User: The target is superoxide dismutase.

Target sequence: MYFEPTKFEHLLGTPGFSDQILKNHFTLYQGYVANTNKLVEKIIALSDSKQTATLEFAELKHRLGWEFNGMRLHELYFQNLSKNPVPPDENSALYKKITAQYGSLKEFEEYFRATAAMRGIGWAVSYYDKQSDFIFTCWINEHDVGHLTGCVPILVADVFEHAYLTDYGLKRADYLDSFFKAIGWKAVEQRFAP

Starting binder sequence: MSNSKFISFEELKRRRKEIVAKIVEYFKNGNDDEELLKSYLDELVDLGEDQGFSTSEFYLALDKILHEVSQAGVDALEVYNRIMKIISKR

Modelled complex:
Amino acid sequence: MYFEPTKFEHLLGTPGFSDQILKNHFTLYQGYVANTNKLVEKIIALSDSKQTATLEFAELKHRLGWEFNGMRLHELYFQNLSKNPVPPDENSALYKKITAQYGSLKEFEEYFRATAAMRGIGWAVSYYDKQSDFIFTCWINEHDVGHLTGCVPILVADVFEHAYLTDYGLKRADYLDSFFKAIGWKAVEQRFAP
Amino acid sequence: MSNSKFISFEELKRRRKEIVAKIVEYFKNGNDDEELLKSYLDELVDLGEDQGFSTSEFYLALDKILHEVSQAGVDALEVYNRIMKIISKR
Repeated sequence: MYFEPTKFEHLLGTPGFSDQILKNHFTLYQGYVANTNKLVEKIIALSDSKQTATLEFAELKHRLGWEFNGMRLHELYFQNLSKNPVPPDENSALYKKITAQYGSLKEFEEYFRATAAMRGIGWAVSYYDKQSDFIFTCWINEHDVGHLTGCVPILVADVFEHAYLTDYGLKRADYLDSFFKAIGWKAVEQRFAP
Repeated sequence: MSNSKFISFEELKRRRKEIVAKIVEYFKNGNDDEELLKSYLDELVDLGEDQGFSTSEFYLALDKILHEVSQAGVDALEVYNRIMKIISKR
């Protein structure tokens, strides 16, 4: 197989996230990994048998991006959570960039939250674009629409109902409060580093 | 024996949309016919399994159902609990 599922059981006990919602979410993530592997295998087999002009090949190609992004976005999301979160390092390059661009960490978080509160099913993602030296925060519809080409995703929040409903009901804002408290800023700082 | 065959991505999306709409309408009307709900859920799960993407297809449909019933003022947590109770018995 081309991709192995990353283990995230170290996140069990994260304040603001029940063990049950996390376990269900890990199961969904593992499904994206399995589907991505299956798609790659099917596409290669069709290519090896010279069936690249078929409807099946084209439709599997269309689906590949969606399943792959489902896998990677969940990995990024879990990797930027921490069971024992600490305040961001005020001396980090990331903290300095955020304060220069947004005025403060609080103002950045308010901007990220505004994006994460948008109506729909998807993700809020902050990207770093090295060319412009700018942090963009974007809504990603489902797994595949809105990604910034060539930019590095640095902070990822899952805002599908499966990420919060059983803990928070309709109160996405309360989920986002818990998400911000649980950010593993070390992971975000490492992603920002050129 | 006819097994599941590959359908286009557009046909898959159309069928998922139809089944999701039935389930959303079921909950909006306060329907309590558990056998009917089970038949809709079986159709939804079978659609994803026939295409080989059962987990991701099911959760996408579930999130769409929950989002739409929430927009209609239905208790989405109760909808989730009823659906998952049936699914857990499959």

Model: All structures and binding effects here are computed predictions, not measurements.

User: Is the binder with F53E and K64F a weaker or stronger partner for the target?

Model: Weaker, the prediction suggests. Binder F53, in the loop before helix 3, rests against target N35, L39, L60 and R63. Glutamate keeps only R63, forming a salt bridge as binder E57 loses its own. In helix 3, F64 still touches target I121 but cannot reproduce the lysine's salt bridge to E142. Either the lost hydrophobic cover or the lost charge pairing could be responsible.

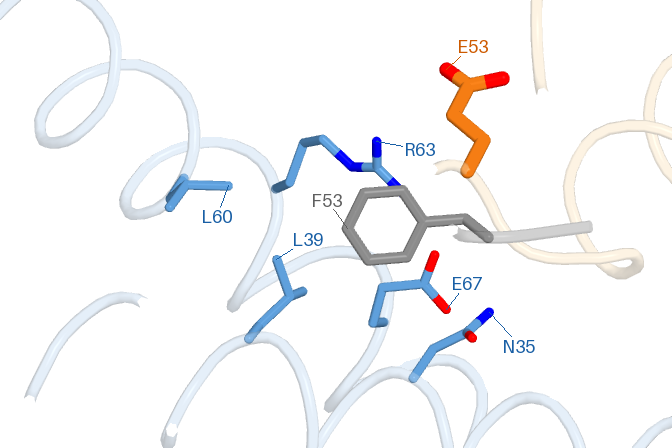
F53E is shown near target N35, L39, L60 and R63, with the old side chain gray, the new one orange and target residues blue. Dashes in these pictures mark polar contacts in a single prediction; the text goes by what most predictions agree on, which may be fewer bonds.

User: Which direction does binding move with E57L?

Model: Downward, as modelled. E57, in binder helix 3, lies against target R63 and forms a salt bridge with it. Leucine has no charge to offer the arginine and finds no lasting contact, so the pairing appears to matter.

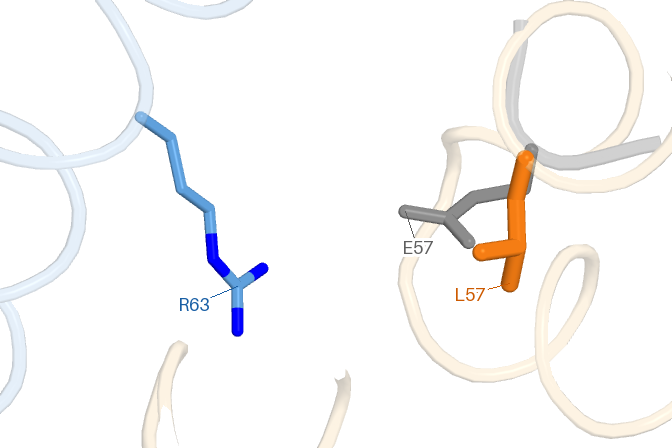
E57L is shown with target R63.

User: Would Q51E and Y80I be worth keeping for binding?

Model: No, predicted binding declines. Position 51, in binder helix 2, only grazes the target with either side chain. Y80, in helix 4, lies against target L165 and T166, which the shorter isoleucine hardly reaches. Neighboring binder L77 also loses T166, and E57 packs less against target R63. A loosened helix 4 is a plausible cause, though the substitutions are not separated.

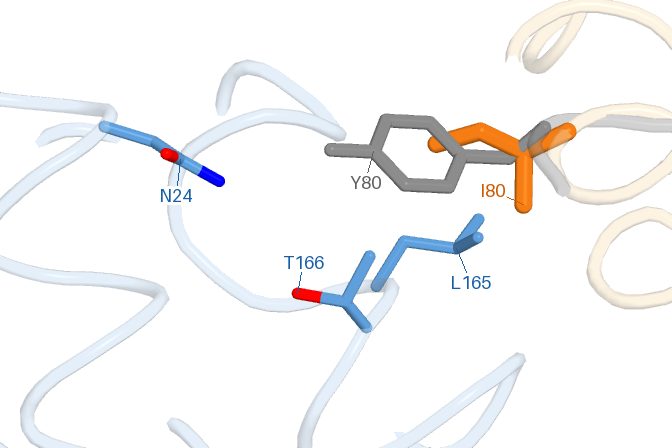
Y80I is shown with target N24, L165 and T166.

User: Does the D63L variant retain less affinity than the parent?

Model: Yes, far less is predicted. D63, in binder helix 3, nestles against target F160 and H162, hydrogen bonding to the H162 side chain and the backbone of E161 and H162. Leucine is similar in size but cannot accept hydrogen bonds, and the binder no longer has a reliable modelled placement. The aspartate looks like an anchor, despite the nearby negative charge of target E161.

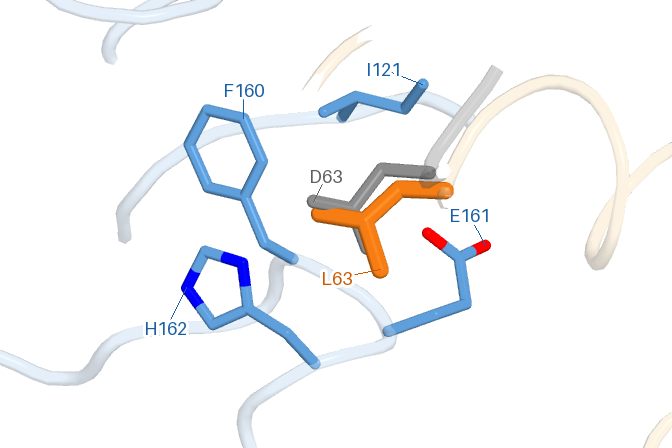
D63L is shown with target I121, F160, E161 and H162.

User: Do S56A and E57Y make a weaker or stronger partner?

Model: Weaker, by prediction. Binder S56, in helix 3, touches target Y32 and W66 and hydrogen bonds to N35 and E67. Alanine lacks the hydroxyl and keeps only Y32. Tyrosine at 57 gives up the salt bridge and merely brushes target N35 and R63. Both substitutions remove polar interactions, so both may contribute.

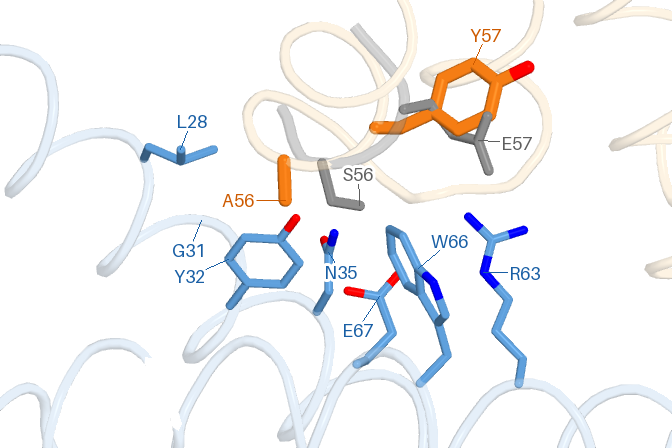
S56A and E57Y are shown with target Y32, N35, R63, W66 and E67.

User: Which way does binding move with L60I?

Model: Upward, in the prediction, and this design becomes the parent. Binder L60, in helix 3, contacts target W66 and E142. Isoleucine keeps both and also reaches F160. The two side chains are equally large and both hydrophobic, so the gain probably comes from shape, with the earlier branch fitting better between the target's aromatic residues.

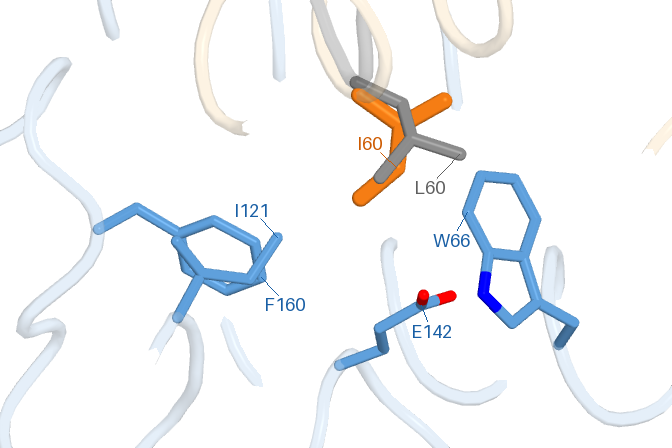
L60I is shown with target W66, I121, E142 and F160.

User: If F6Y and L66M were adopted, would they be worth keeping?

Model: Not especially; predicted binding barely changes, so the parent stays. F6, in the binder's N-terminal loop, touches target L55, E56 and E59, whereas tyrosine retains only E56. In helix 3, methionine meets target E161 and L165 just as leucine does. The loop seems to tolerate lost contacts, and one flexible hydrophobic side chain apparently stands in for another at 66.

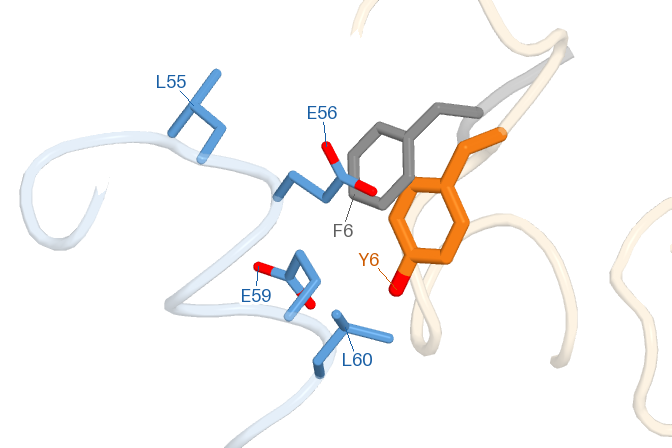
F6Y is shown with target L55, E56, E59 and L60.

User: Does the design with F53W and L77F retain less affinity than the parent?

Model: No, it is predicted to retain about the same, and neither substitution is kept. Tryptophan preserves the binder loop's contacts with target N35, L39, L60 and R63 and adds K38. In helix 4, F77 touches target T166 as leucine does. Larger rings seem to fit at these sites without offering an advantage.

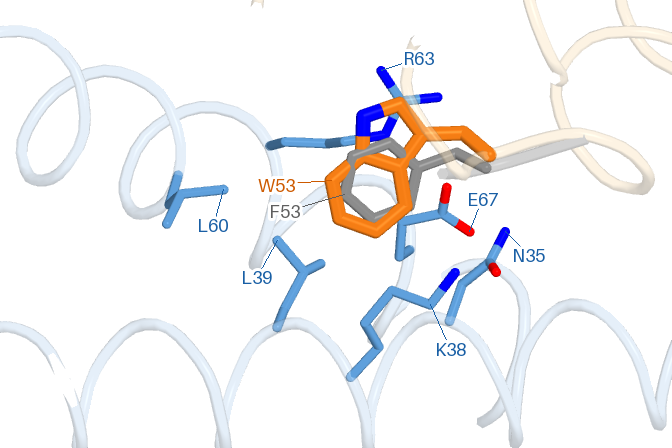
F53W is shown with target N35, K38, L39, L60 and R63.

User: Is the variant with F9M and E57Q a weaker or stronger partner?

Model: Weaker, it appears from the prediction. In the parent, F9 of binder helix 1 lies against target H62, R63 and W66. Methionine keeps R63 and the backbone hydrogen bond to target E59. Glutamine at 57 trades the R63 salt bridge for a hydrogen bond to target E67, and binder I60 loses target F160. Other binder residues pick up contacts with R63, seemingly without compensating. The decline fits a need for negative charge at 57, though F9M may share the blame.

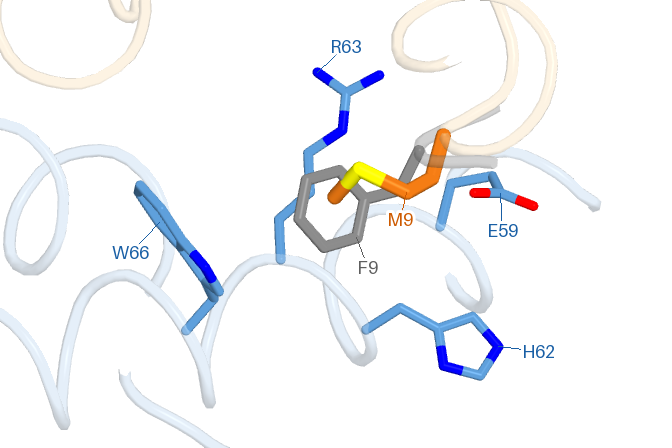
F9M is shown with target E59, H62, R63 and W66.

User: Where does binding go with I60N and L66E?

Model: Downward, as computed. Asparagine at binder position 60 keeps target W66 and hydrogen bonds to E142, but loses F160. Glutamate at 66 still touches target E161 and L165, now bringing a negative charge to an acidic and a hydrophobic neighbor. Binder T55 also slips off target L28 and G31. These helix 3 sites probably prefer nonpolar side chains, although their separate effects are unknown.

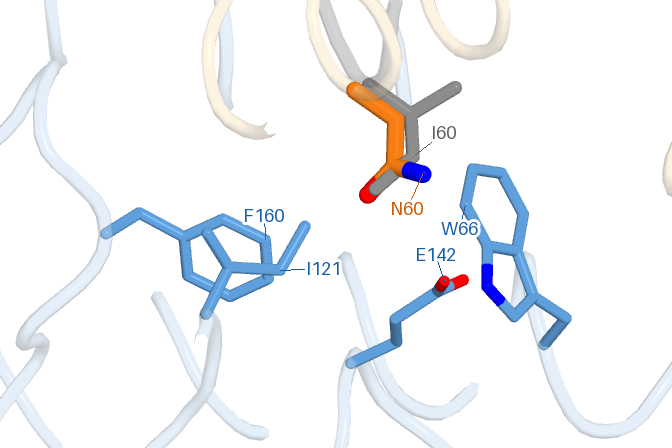
I60N is shown with target W66, I121, E142 and F160.

User: Would F9H and D63R be worth adopting for binding?

Model: No, predicted binding falls sharply, and the binder has no dependable position on the target. Histidine puts a more polar ring where binder F9 meets target H62, R63 and W66. Arginine replaces the short hydrogen bond acceptor at 63 with a long, positive donor. Since D63L alone is similarly disruptive, losing the aspartate is the likelier cause.

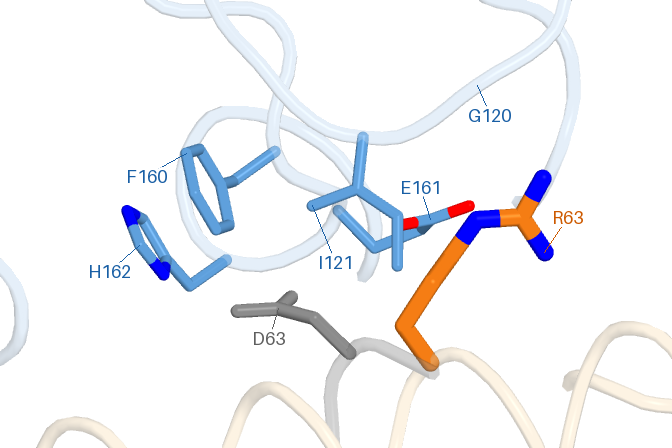
D63R is shown with target G120, I121, F160, E161 and H162.

User: Does the variant with F6I and D63S hold less affinity than the parent?

Model: Yes, much less, by prediction. Isoleucine in the binder's N-terminal loop keeps only target E56. Serine at 63 touches target I121 and F160 but loses the hydrogen bonds to H162. The tolerated F6Y design sheds the same loop contacts, which points to position 63: being small and polar is apparently not enough there.

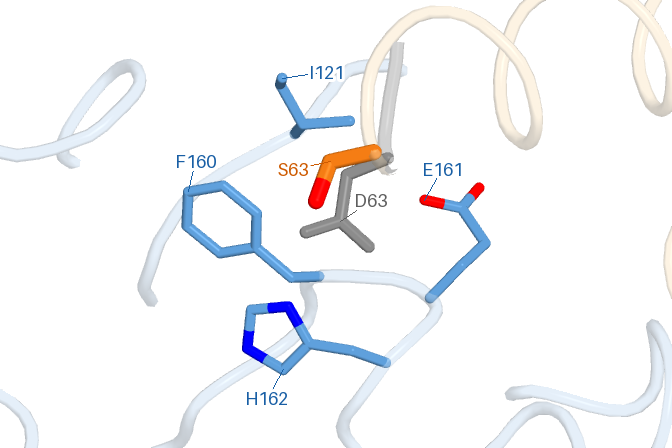
D63S is shown with target I121, F160, E161 and H162.

User: Does Q71E make a weaker or stronger partner?

Model: Apparently neither, as modelled, so the parent is unchanged. Q71, in binder helix 3, rests against target R119 and hydrogen bonds to it. Glutamate could pair with that arginine, yet here it scarcely reaches it, and binder H67 also loses touch with R119. Complementary charges need a suitable geometry to help.

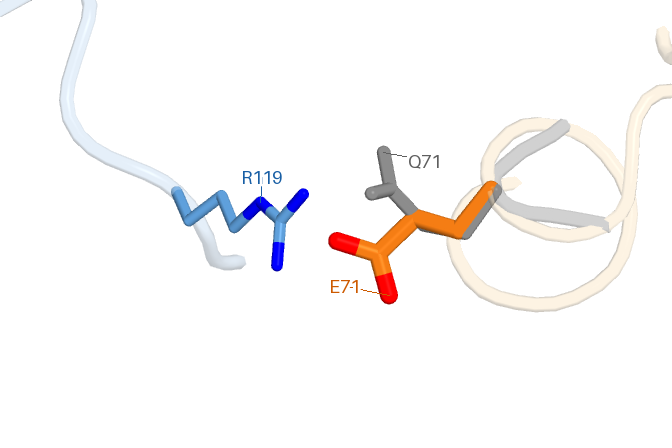
Q71E is shown with target R119.

User: Which direction does binding move with S70G and Q71E together?

Model: Upward, by prediction, making this the new parent. In binder helix 3, S70 sits against target L170, which glycine barely meets. E71 now forms a salt bridge with target R119, although binder H67 again loses that contact. Because Q71E alone changes little, S70G seems to be needed, by itself or in combination. Removing the serine side chain may give the helix room or flexibility to bring the charges together.

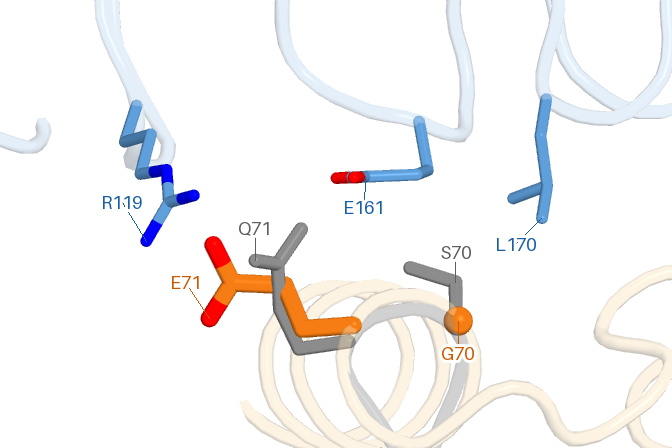
S70G and Q71E are shown with target R119, E161 and L170.

User: If F6L and S56T were adopted, would they be worth keeping?

Model: Yes, predicted binding improves, and both pass into the parent. Leucine in the binder's N-terminal loop touches target L55 and E56, where this parent's phenylalanine touches E56 and E59. Threonine at 56 preserves the hydrogen bonds to target N35 and E67 and the contacts with Y32 and W66, while adding packing against G31 and E67. Its extra methyl group plausibly fills space without sacrificing the hydroxyl, but F6L could also contribute.

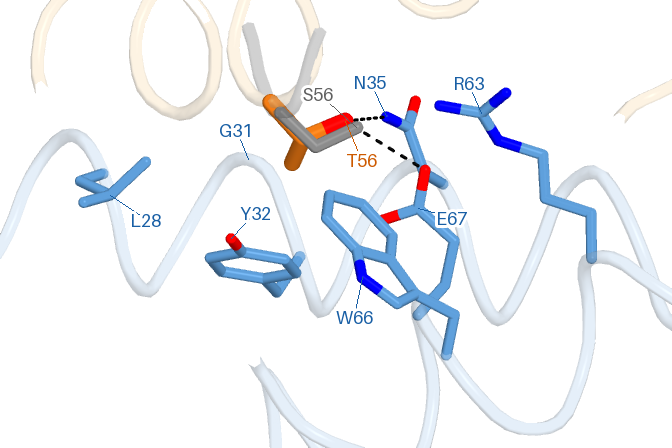
S56T is shown with target G31, Y32, N35, W66 and E67.

User: Does the design with T55I and E57D retain less affinity than the parent?

Model: No, about the same is expected, and the parent stands. In binder helix 3, isoleucine at 55 adds target T27 to the contacts with L28 and G31. The shorter aspartate at 57 loses packing against target R63 but keeps the salt bridge. That suggests charge matters more than length at 57, unless the two substitutions offset each other.

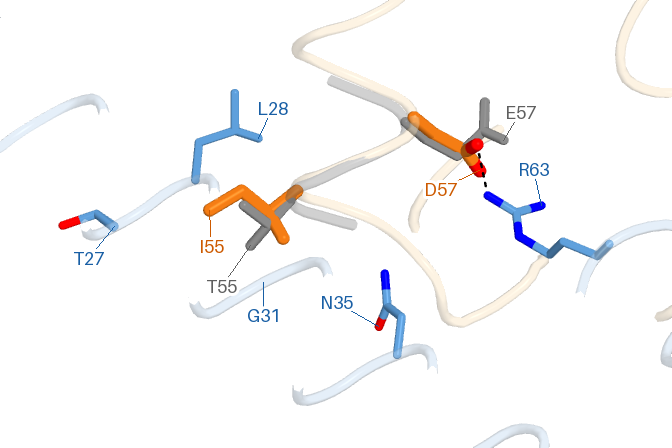
T55I and E57D are shown with target T27, L28, G31 and R63.

User: Is the F9L variant a weaker or stronger partner?

Model: Neither, the prediction suggests, so F9 stays. Leucine in binder helix 1 keeps target H62 and the backbone hydrogen bond to E59, but loses R63 and W66. Elsewhere, binder A76 gains target L165, and binder H67 loses a hydrogen bond to target G120. The ring's wider reach seems dispensable.

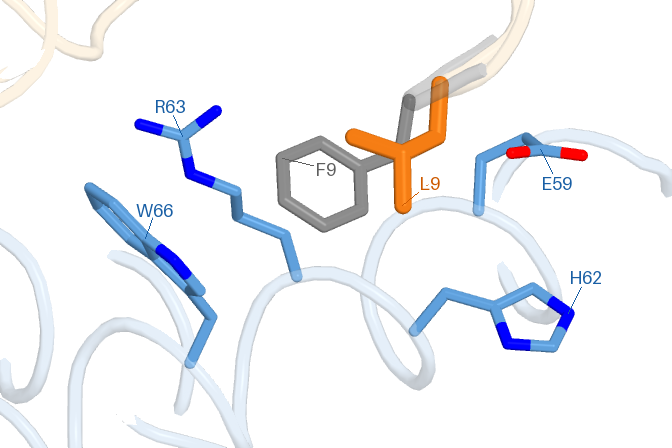
F9L is shown with target E59, H62, R63 and W66.

User: Which design is best overall, and what does this target want from a binder?

Model: The best carries F6L, S56T, L60I, S70G and Q71E, and is predicted to bind far better than the start, with a confidently modelled interface.

Its sequence is: MSNSKLISFEELKRRRKEIVAKIVEYFKNGNDDEELLKSYLDELVDLGEDQGFSTTEFYIALDKILHEVGEAGVDALEVYNRIMKIISKR

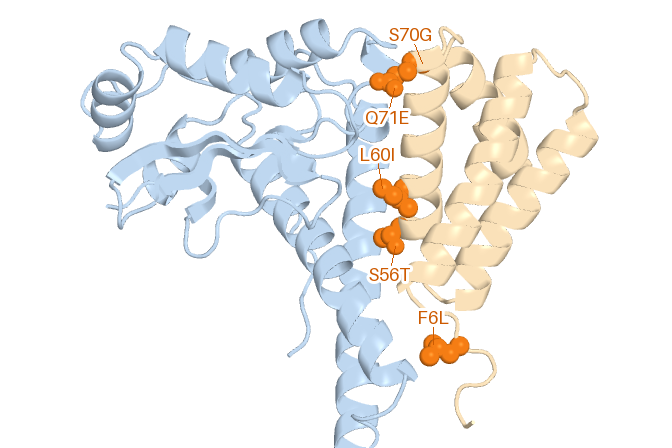
The final complex is shown with the target pale blue, the binder pale orange and the side chains that differ from the start as orange spheres.

The predictions favor an interface built on binder helix 3. Above all, they favor aspartate at 63, hydrogen bonding to target H162; every design replacing it fares far worse. Position 57 calls for an acidic side chain facing target R63, and position 60 for a hydrophobic one, preferably isoleucine, against target W66 and F160. At 56, the favored designs keep a hydroxyl for target N35 and E67, with threonine in the best. Glutamate at 71, facing target R119, is favored only alongside glycine at 70.

Less certainly, because the evidence comes from paired substitutions, the predictions favor an aromatic residue at 53 against target L39, lysine at 64 for target E142, and a hydrophobic residue at 66 and tyrosine at 80 against target L165. Positions 6 and 9 appear more forgiving. The changes to avoid are those that remove the key hydrogen bonds or charge pairs, or put polar groups on hydrophobic patches, and extra bulk alone brings no evident predicted gain.